How does an antibody grip a surface where oily side chains lie among charged ones? This site on D-dopachrome decarboxylase from Patellogastropoda, the true limpets, is built from helices and neighbouring loops. A binder must cover its nonpolar parts while finding partners for any polar groups it takes out of water.

Target sequence, possibly a single domain: MPICVVHTSVKDEDIPEGFEKGMAEKVAEVLLKPLTNVTVIVHGGCRLYRKETTLPSCVVQLYSIGVFDAARNPTYTPPLIEFIRSQLKLAENRVVIHYREAEKYQFGQ

Starting antibody Fv: VH: QVQLQQSGAELMKPGASVKISCKATGYTSTYDNIEWVKQRPGHGLEWIGEINPHFDLKHYNEKFKGKATFTADKSSNTAYMQLSSLTSEDSAVYYCARDIFSSPPYTFYWGQGTSVTVSS VL: DIKMTQSPSSMYASLGERVTITCKASQDIDNELNWFQQKPGKSPKTLIYRASSLKDGVPSRFSGSGSGQDYSLTISSLEYEDMGIYYCLQYIFFRITFGSGTKLEIK

A model of the two together, with the target as the first chain:
Amino acid sequence: MPICVVHTSVKDEDIPEGFEKGMAEKVAEVLLKPLTNVTVIVHGGCRLYRKETTLPSCVVQLYSIGVFDAARNPTYTPPLIEFIRSQLKLAENRVVIHYREAEKYQFGQ
Amino acid sequence: QVQLQQSGAELMKPGASVKISCKATGYTSTYDNIEWVKQRPGHGLEWIGEINPHFDLKHYNEKFKGKATFTADKSSNTAYMQLSSLTSEDSAVYYCARDIFSSPPYTFYWGQGTSVTVSS
Amino acid sequence: DIKMTQSPSSMYASLGERVTITCKASQDIDNELNWFQQKPGKSPKTLIYRASSLKDGVPSRFSGSGSGQDYSLTISSLEYEDMGIYYCLQYIFFRITFGSGTKLEIK
Repeated sequence: MPICVVHTSVKDEDIPEGFEKGMAEKVAEVLLKPLTNVTVIVHGGCRLYRKETTLPSCVVQLYSIGVFDAARNPTYTPPLIEFIRSQLKLAENRVVIHYREAEKYQFGQ
Repeated sequence: QVQLQQSGAELMKPGASVKISCKATGYTSTYDNIEWVKQRPGHGLEWIGEINPHFDLKHYNEKFKGKATFTADKSSNTAYMQLSSLTSEDSAVYYCARDIFSSPPYTFYWGQGTSVTVSS
Repeated sequence: DIKMTQSPSSMYASLGERVTITCKASQDIDNELNWFQQKPGKSPKTLIYRASSLKDGVPSRFSGSGSGQDYSLTISSLEYEDMGIYYCLQYIFFRITFGSGTKLEIK
């Protein structure tokens, strides 16, 4: 059950309409998980400082079961960053993704 | 080579709606956005907003919310902008432009423009 | 919104002259700036992207420079075909904004 938490200094009014759904579709594609199992949370207007500047940026926390390790994570990063950068109009090195490998027992429904 | 072909000039009455098309030819990336721009004589250029046709993501300039509506048809590589409740202030040349996302940075390829004239 | 202050609004120059057009942003835009040219009755054509990168097919006499808030377009040796209106645009803060344009005429 992927959970994707997006934190960005992009203000809510400047986040494209449909971004949550588009992000969910991209996560499902990249992780090979059913779209029906993906949850996306977007926090706009965050106060972010990264690489010595407050220019627009984004931090992503991505939780999922059985998909994250040192070998696979680098294959996920380019398509996820390209989606985020192109749709939030972020410059190079303004997106970071923190992958969190999770266990089934850590999720309740 | 990426080329953008826009629909032809429109003569419209006040209160009507018009739909402008922007067809991309050549190879396209799923990450590229289509930008919409208004140009009136003596008034410079205004950004209306953008659509990503693949992801169906839309970002409007607040000034044009309620005036402009973006749609796209992926199968024909065509983006559309509808302008509603036309007034004389909507008389302008409207451009689409392809915002090419790549590493390195963004470049724009412009359509030929669509003239909209709203008669009184 | 980020205001783009473009100067001059118009200018005359001679063939072979070095021409410089400037844009000042109201905030640091981290080189996320394009220059484009528009000739009368024609669609815009991009010359420079990301402040200093020359678009393919654009003559090498065109160059861009600057950083932070201050940017310039330079034509090293003006040619007759370079007449037109030059614009800058910025795109870093999700709302694209344009300079007011510089009309370049050859005397």

All structures and binding outcomes here are a model's predictions, and none is measured. Numbering runs sequentially along each chain. Antibody residues are marked heavy or light, and unmarked residues belong to the target.

At the start, heavy Phe55 and Leu57 lie against Phe83, while heavy Glu35, Glu50 and Asp99 form salt bridges with Lys89. The light chain reaches Leu55 and Pro56. In each round, a script alters the working design, meaning the best so far, and the variant is compared with it.

Heavy L57K: keep or toss, binding-wise? Toss; predicted binding is far worse. Heavy Leu57, in CDR-H2, rests against Gly18, Phe19, Phe83 and Gln87, and with lysine the model cannot settle on a reliable pose. This largely nonpolar patch probably offers little to pay for burying a charge.

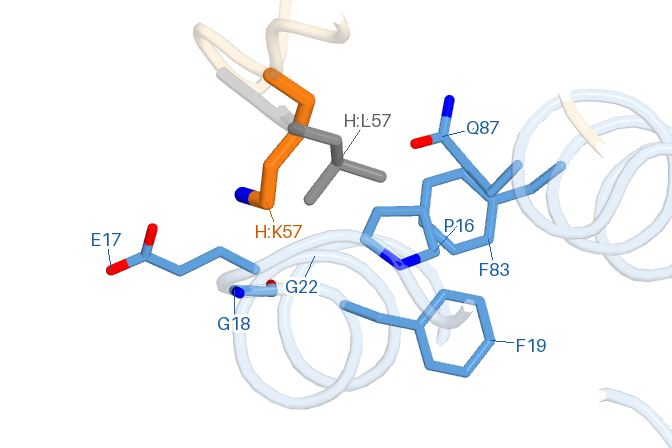
Heavy L57K beside Phe19, Phe83 and Gln87, with the old side chain gray, the new one orange and target residues blue. The close-ups each come from a single predicted structure, whose polar contacts are dashed; some don't hold up in repeat predictions, and the text doesn't count them.

Does heavy Y106W make this binder stickier to the target? Yes, it is predicted to be stickier. Heavy Tyr106, in CDR-H3, only grazes Arg85, Lys89 and Leu90, whereas tryptophan lies against them and reaches Ala91. Its broader ring plausibly closes a gap here, and aromatic faces suit the long side chains of arginine and lysine. Y106W enters the working design.

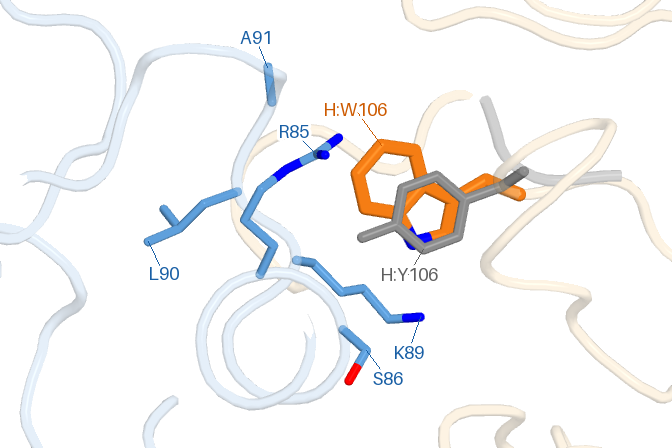
Heavy Y106W with Arg85, Lys89, Leu90 and Ala91.

Is binding preserved, improved or reduced following heavy L57D? Greatly reduced, the model predicts. The leucine covers Pro16, Gly18, Phe19 and Gln87, while aspartate yields no trustworthy complex. Since charges of both signs fare badly, the likely problem is the cost of stripping water from them. Leucine stays.

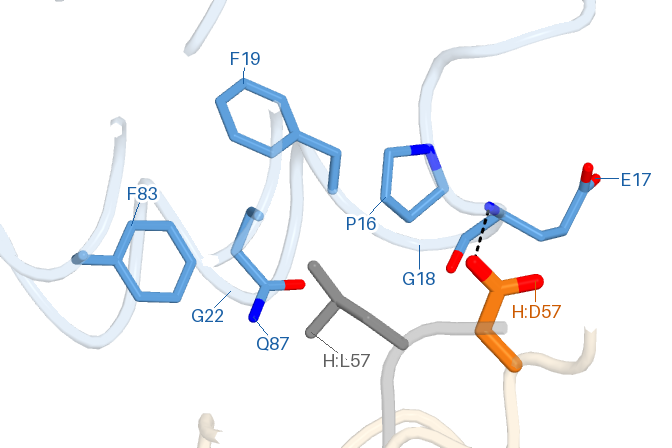
Heavy L57D near Pro16, Gly18, Phe19 and Gln87.

Does heavy L57Y/light R95K undermine what the working design already does well? Yes, severely, in the prediction. No dependable pose emerges, and the pair is dropped. Tyrosine may be too bulky for the leucine's spot by Pro16 and Phe19, or lysine may poorly reproduce the salt bridge between light Arg95, in CDR-L3, and Asp14. The effects cannot be separated.

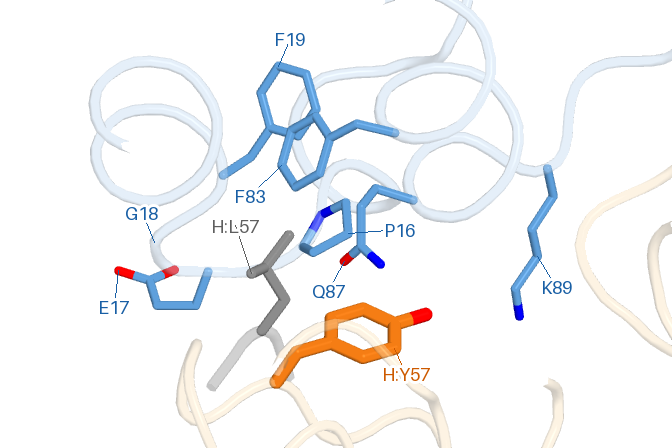
Heavy L57Y among Pro16, Phe19, Phe83 and Gln87.

Does heavy L57S hurt binding? Yes, predicted binding suffers badly. Serine hydrogen-bonds to Gln87 but gives up the leucine's contact with Pro16, Gly18 and Phe19, and heavy Tyr31 and Asn52 lose their hold on Gln87. A new hydrogen bond seems poor compensation for uncovering nonpolar surface. Serine is rejected.

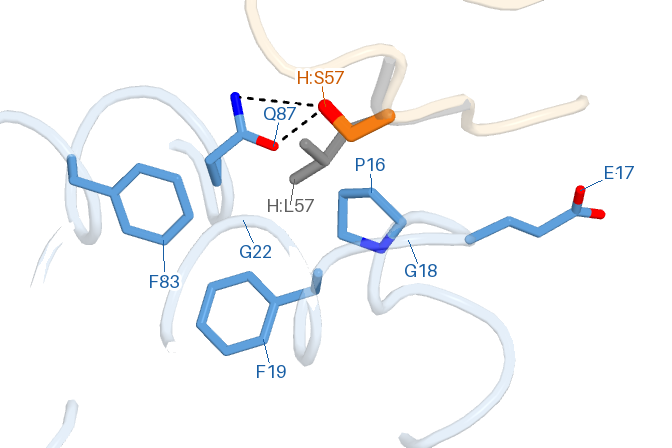
Heavy L57S with Pro16, Phe19 and Gln87.

Heavy N33E/light F93Y: keep or toss? Toss; computed binding falls sharply, with no reliable pose. Heavy Asn33, in CDR-H1, hydrogen-bonds to the backbone of Ser86, and light Phe93, in CDR-L3, leans on Pro56. Glutamate lacks asparagine's donor group and adds charge to an already acidic part of the antibody, while tyrosine brings a hydroxyl to a nonpolar contact. Either could be responsible.

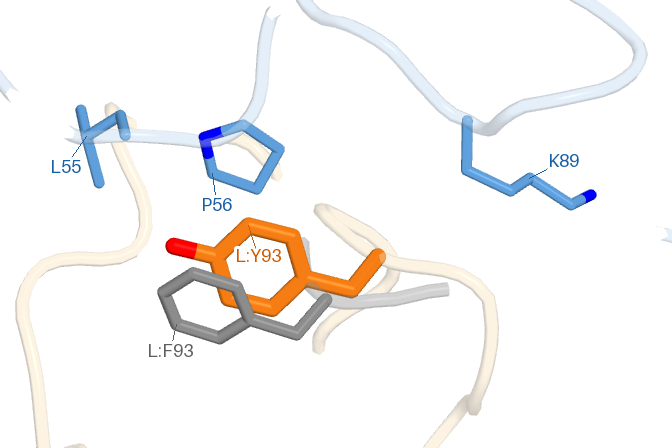
Light F93Y near Leu55, Pro56 and Lys89.

Does heavy L57I make the binder stickier? Yes, the model expects a tighter hold. Isoleucine retains Pro16, Phe19 and Gln87 and trades Gly18 for Phe83. It is as large and oily as leucine but branches nearer the backbone, a shape that appears to fit better. Elsewhere, light Ile92 meets Lys89, Leu90 and Ala91, while heavy His59 loses a hydrogen bond to Asp14. L57I is carried forward alongside Y106W.

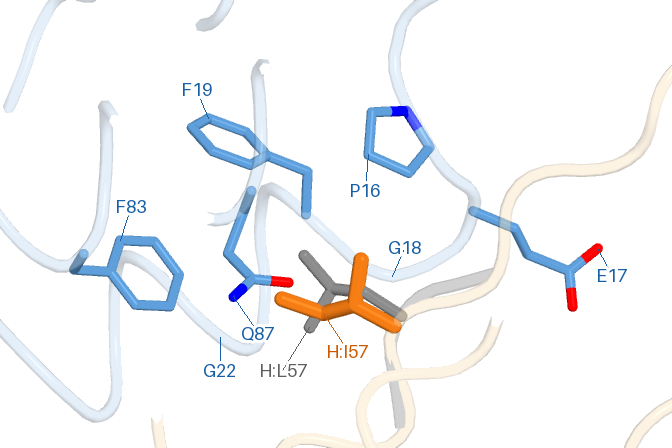
Heavy L57I against Pro16, Phe19, Phe83 and Gln87.

Is binding preserved, improved or reduced following heavy F55Y/W106Y? Reduced, according to the model. At heavy 55, in CDR-H2, tyrosine keeps Phe83 but loses Gly22. At heavy 106, the smaller ring keeps Lys89 but loses Arg85, and light Ile92 leaves Lys89 and Leu90. Thinner coverage could explain the decline, though this round alone cannot say which substitution matters. Neither is kept.

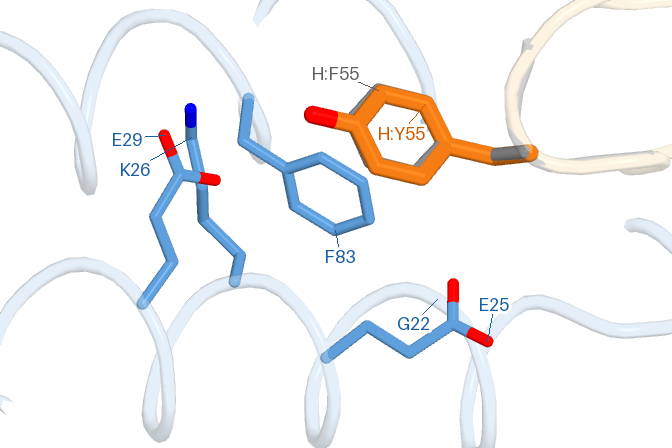
Heavy F55Y with Gly22, Lys26 and Phe83.

Does heavy N33S/F101G undermine the working design? Yes, predicted binding is much weaker. Serine loses the asparagine's hydrogen bond to the Ser86 backbone and only brushes Lys89. Heavy Phe101, in CDR-H3, spreads over Glu82, Arg85 and Ser86, a surface that glycine scarcely reaches. Both substitutions withdraw contact from the same helix, so their shares of the loss are unknown. The pair is discarded.

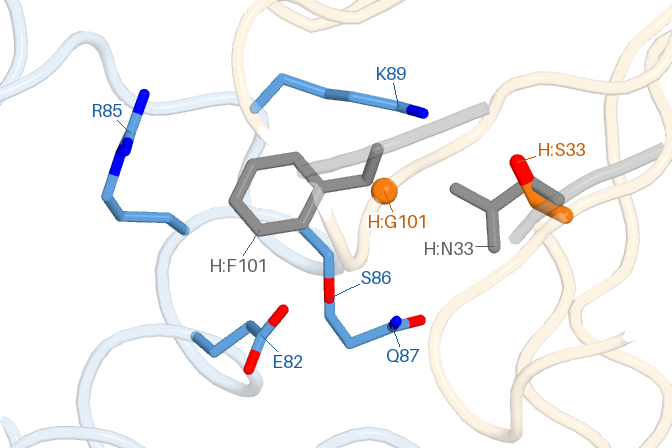
Heavy N33S/F101G beside Glu82, Arg85, Ser86 and Lys89.

Does heavy F55Y alone hurt binding? No, predicted binding is essentially unchanged. Tyrosine sits on Gly22 and Phe83 as phenylalanine does, so the hydroxyl seems tolerated without adding anything. This points to W106Y, alone or in combination, as the source of the earlier F55Y/W106Y decline. The working design keeps phenylalanine.

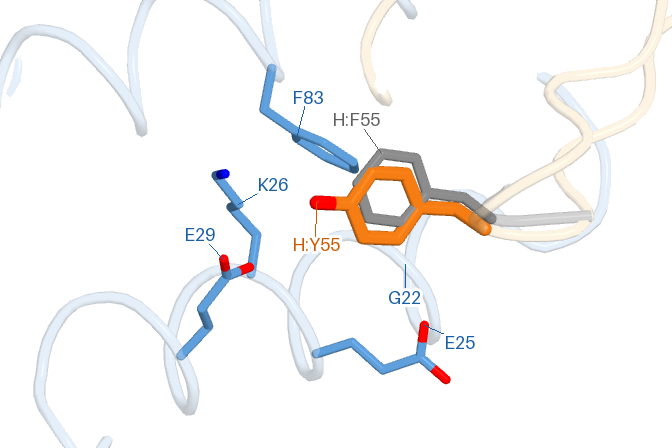
Heavy F55Y near Gly22, Glu25, Lys26 and Phe83.

Heavy I57L/light F93S: keep or toss? Toss; modelled binding is far worse. Leucine holds Phe83 and Gln87 but exchanges Pro16 and Phe19 for Gly18. Serine abandons the contact that light Phe93 makes with Leu55 and Pro56, and merely skims Lys89. Leucine is already the less favored choice at heavy 57, and losing the light-chain ring may add to that cost.

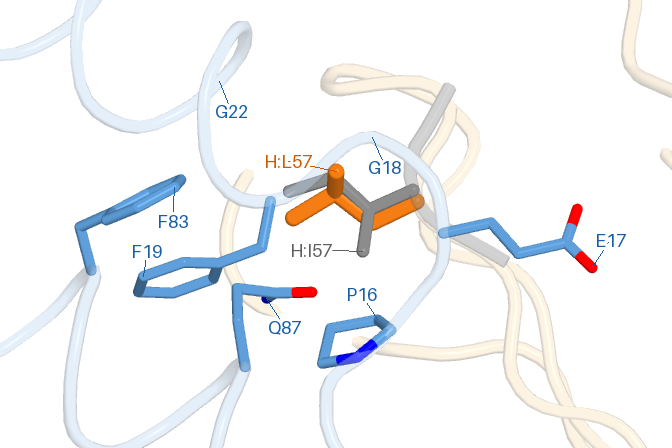
Heavy I57L with Pro16, Gly18, Phe19 and Phe83.

Does heavy N52Y/F55N make the binder stickier? No, it is predicted to be far less sticky, and no convincing pose forms. Heavy Asn52, in CDR-H2, fits against Gln87, where a tyrosine might be crowded. Asparagine at heavy 55 puts a small polar group in place of the ring covering Gly22 and Phe83. Either could unseat the loop, and both are dropped.

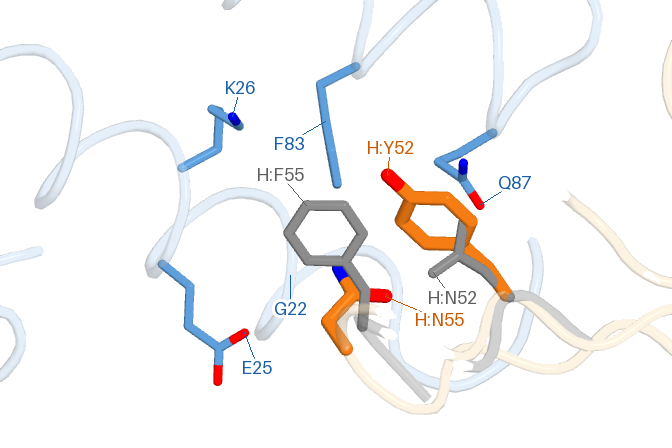
Heavy N52Y/F55N laid onto the earlier design's pose, with Gly22, Phe83 and Gln87.

Is binding preserved, improved or reduced following heavy Y31K/light R95N? Sharply reduced, by prediction. Heavy Tyr31, in CDR-H1, hydrogen-bonds to Lys26, lies on Glu82 and Phe83, and bonds to Gln87 through a backbone interaction. Lysine gives these up for a salt bridge with Glu29 and sits close to the like charge of Lys26. Light 95 has no lasting target contact before or after, which makes the lysine the likelier cause, though it is not tested alone. The working design stands.

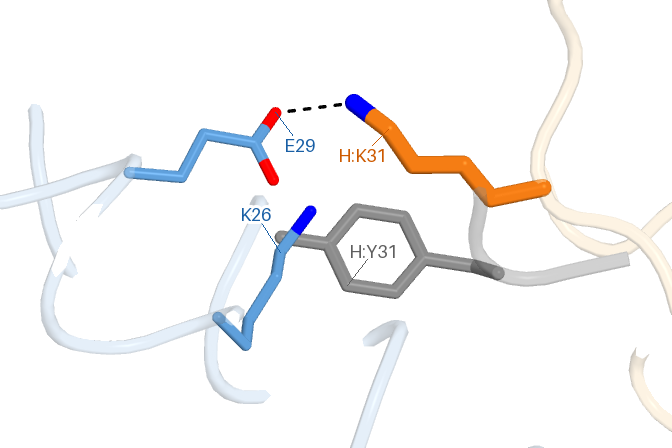
Heavy Y31K near Lys26 and Glu29, with the old binder laid onto the new pose.

Does heavy Y31N/light F94G undermine the working design? No, it builds on it, and predicted binding improves. Asparagine leaves Lys26 and Phe83, hydrogen-bonds to Glu82 and preserves the backbone bond with Gln87. Glycine, in CDR-L3, gives up the ring's contacts with Val10 and Pro56 and hardly meets Asp14, while light Asp30 reaches Leu55 and light Glu32 reaches Ala91. Shedding bulk may let the loops settle differently, but the contacts do not clearly explain the gain, and neither substitution can claim it alone. Both join the working design.

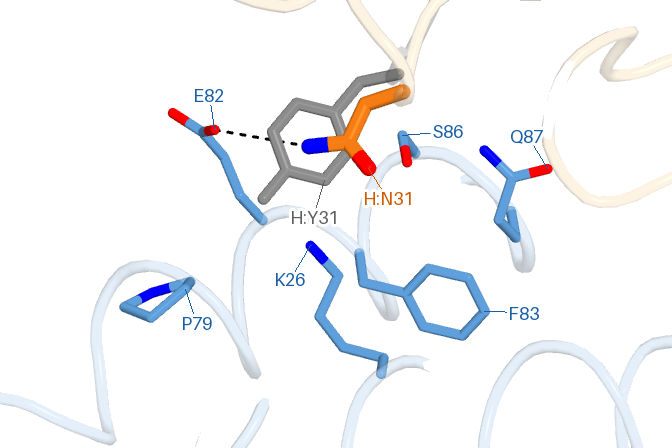
Heavy Y31N with Lys26, Glu82, Phe83 and Gln87.

Does heavy F55L/I57L hurt binding? Yes, computed binding weakens. Heavy Phe55 now spans Gly22, Glu25, Lys26 and Phe83, and leucine retains only Phe83. Leucine at heavy 57 keeps the isoleucine's partners and adds Gly18, so contacts alone do not show a loss there. The missing ring and the altered branching may both contribute, and neither substitution is kept.

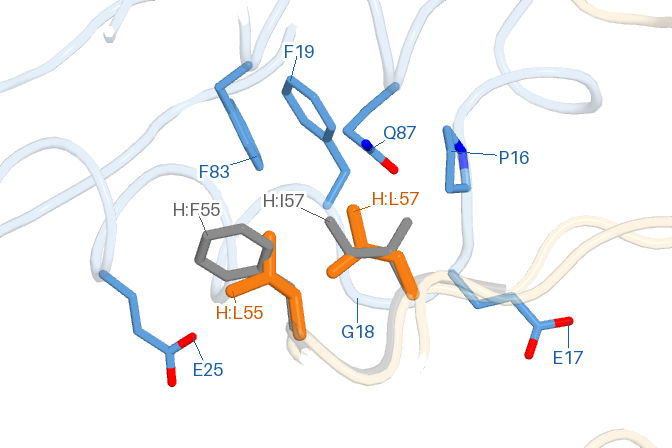
Heavy F55L/I57L among Pro16, Phe19, Glu25 and Phe83.

Heavy N31S/W106Y: keep or toss? Either; predicted binding is about the same. Serine still hydrogen-bonds to Glu82, though the backbone bond with Gln87 disappears. Tyrosine only grazes Arg85 where tryptophan covers Arg85, Lys89 and Leu90, and heavy Asp99 loses its salt bridge with Lys89. The contacts do not explain the tie. Serine may offset a loss, or tryptophan may matter less in this background. The working design is unchanged.

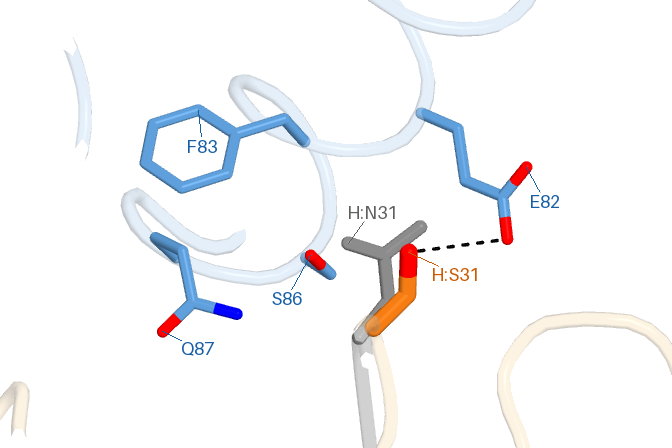
Heavy N31S beside Glu82, Phe83, Ser86 and Gln87.

Which design comes out best? The one carrying heavy Y31N/L57I/Y106W and light F94G, which has a confidently modelled interface and is predicted to bind far better than the start.

Final sequence: VH: QVQLQQSGAELMKPGASVKISCKATGYTSTNDNIEWVKQRPGHGLEWIGEINPHFDIKHYNEKFKGKATFTADKSSNTAYMQLSSLTSEDSAVYYCARDIFSSPPWTFYWGQGTSVTVSS VL: DIKMTQSPSSMYASLGERVTITCKASQDIDNELNWFQQKPGKSPKTLIYRASSLKDGVPSRFSGSGSGQDYSLTISSLEYEDMGIYYCLQYIFGRITFGSGTKLEIK

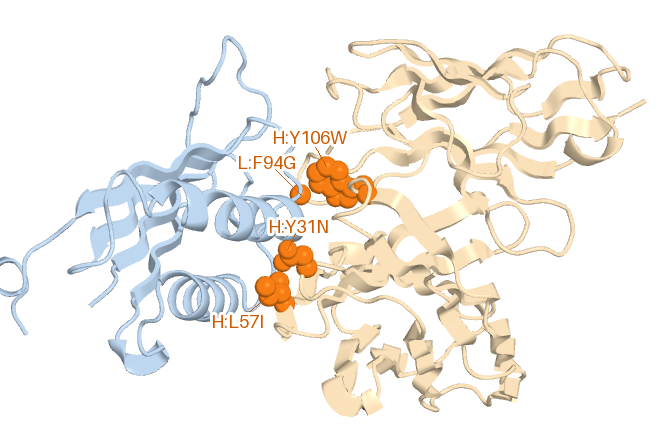
The final complex, with the target pale blue, the binder pale orange and side chains that differ from the start as orange spheres.

What does this target want from a binder? The predictions favor a medium-sized, oily side chain at heavy 57, ideally isoleucine, against Pro16, Phe19 and Phe83. Beside it they favor an aromatic ring at heavy 55, with phenylalanine and tyrosine about equal. Tryptophan at heavy 106 suits Arg85 and Lys89, although its advantage may depend on the other residues present. A small, neutral hydrogen-bonding residue at heavy 31 suits Glu82, on evidence from designs that also have glycine at light 94.

The best design also retains acidic heavy Glu35, Glu50 and Asp99 around Lys89, which are never varied. It keeps heavy Asn33 and Asn52 at Ser86 and Gln87, heavy Phe101 on the helix, light Phe93 on Pro56 and light Arg95 at Asp14. These are changed only in pairs, so their individual worth is uncertain.

The predictions most clearly disfavor a charge or a small polar group at heavy 57. More tentatively, they argue against a positive charge beside Lys26 and against removing the rings at heavy 55, heavy 101 or light 93.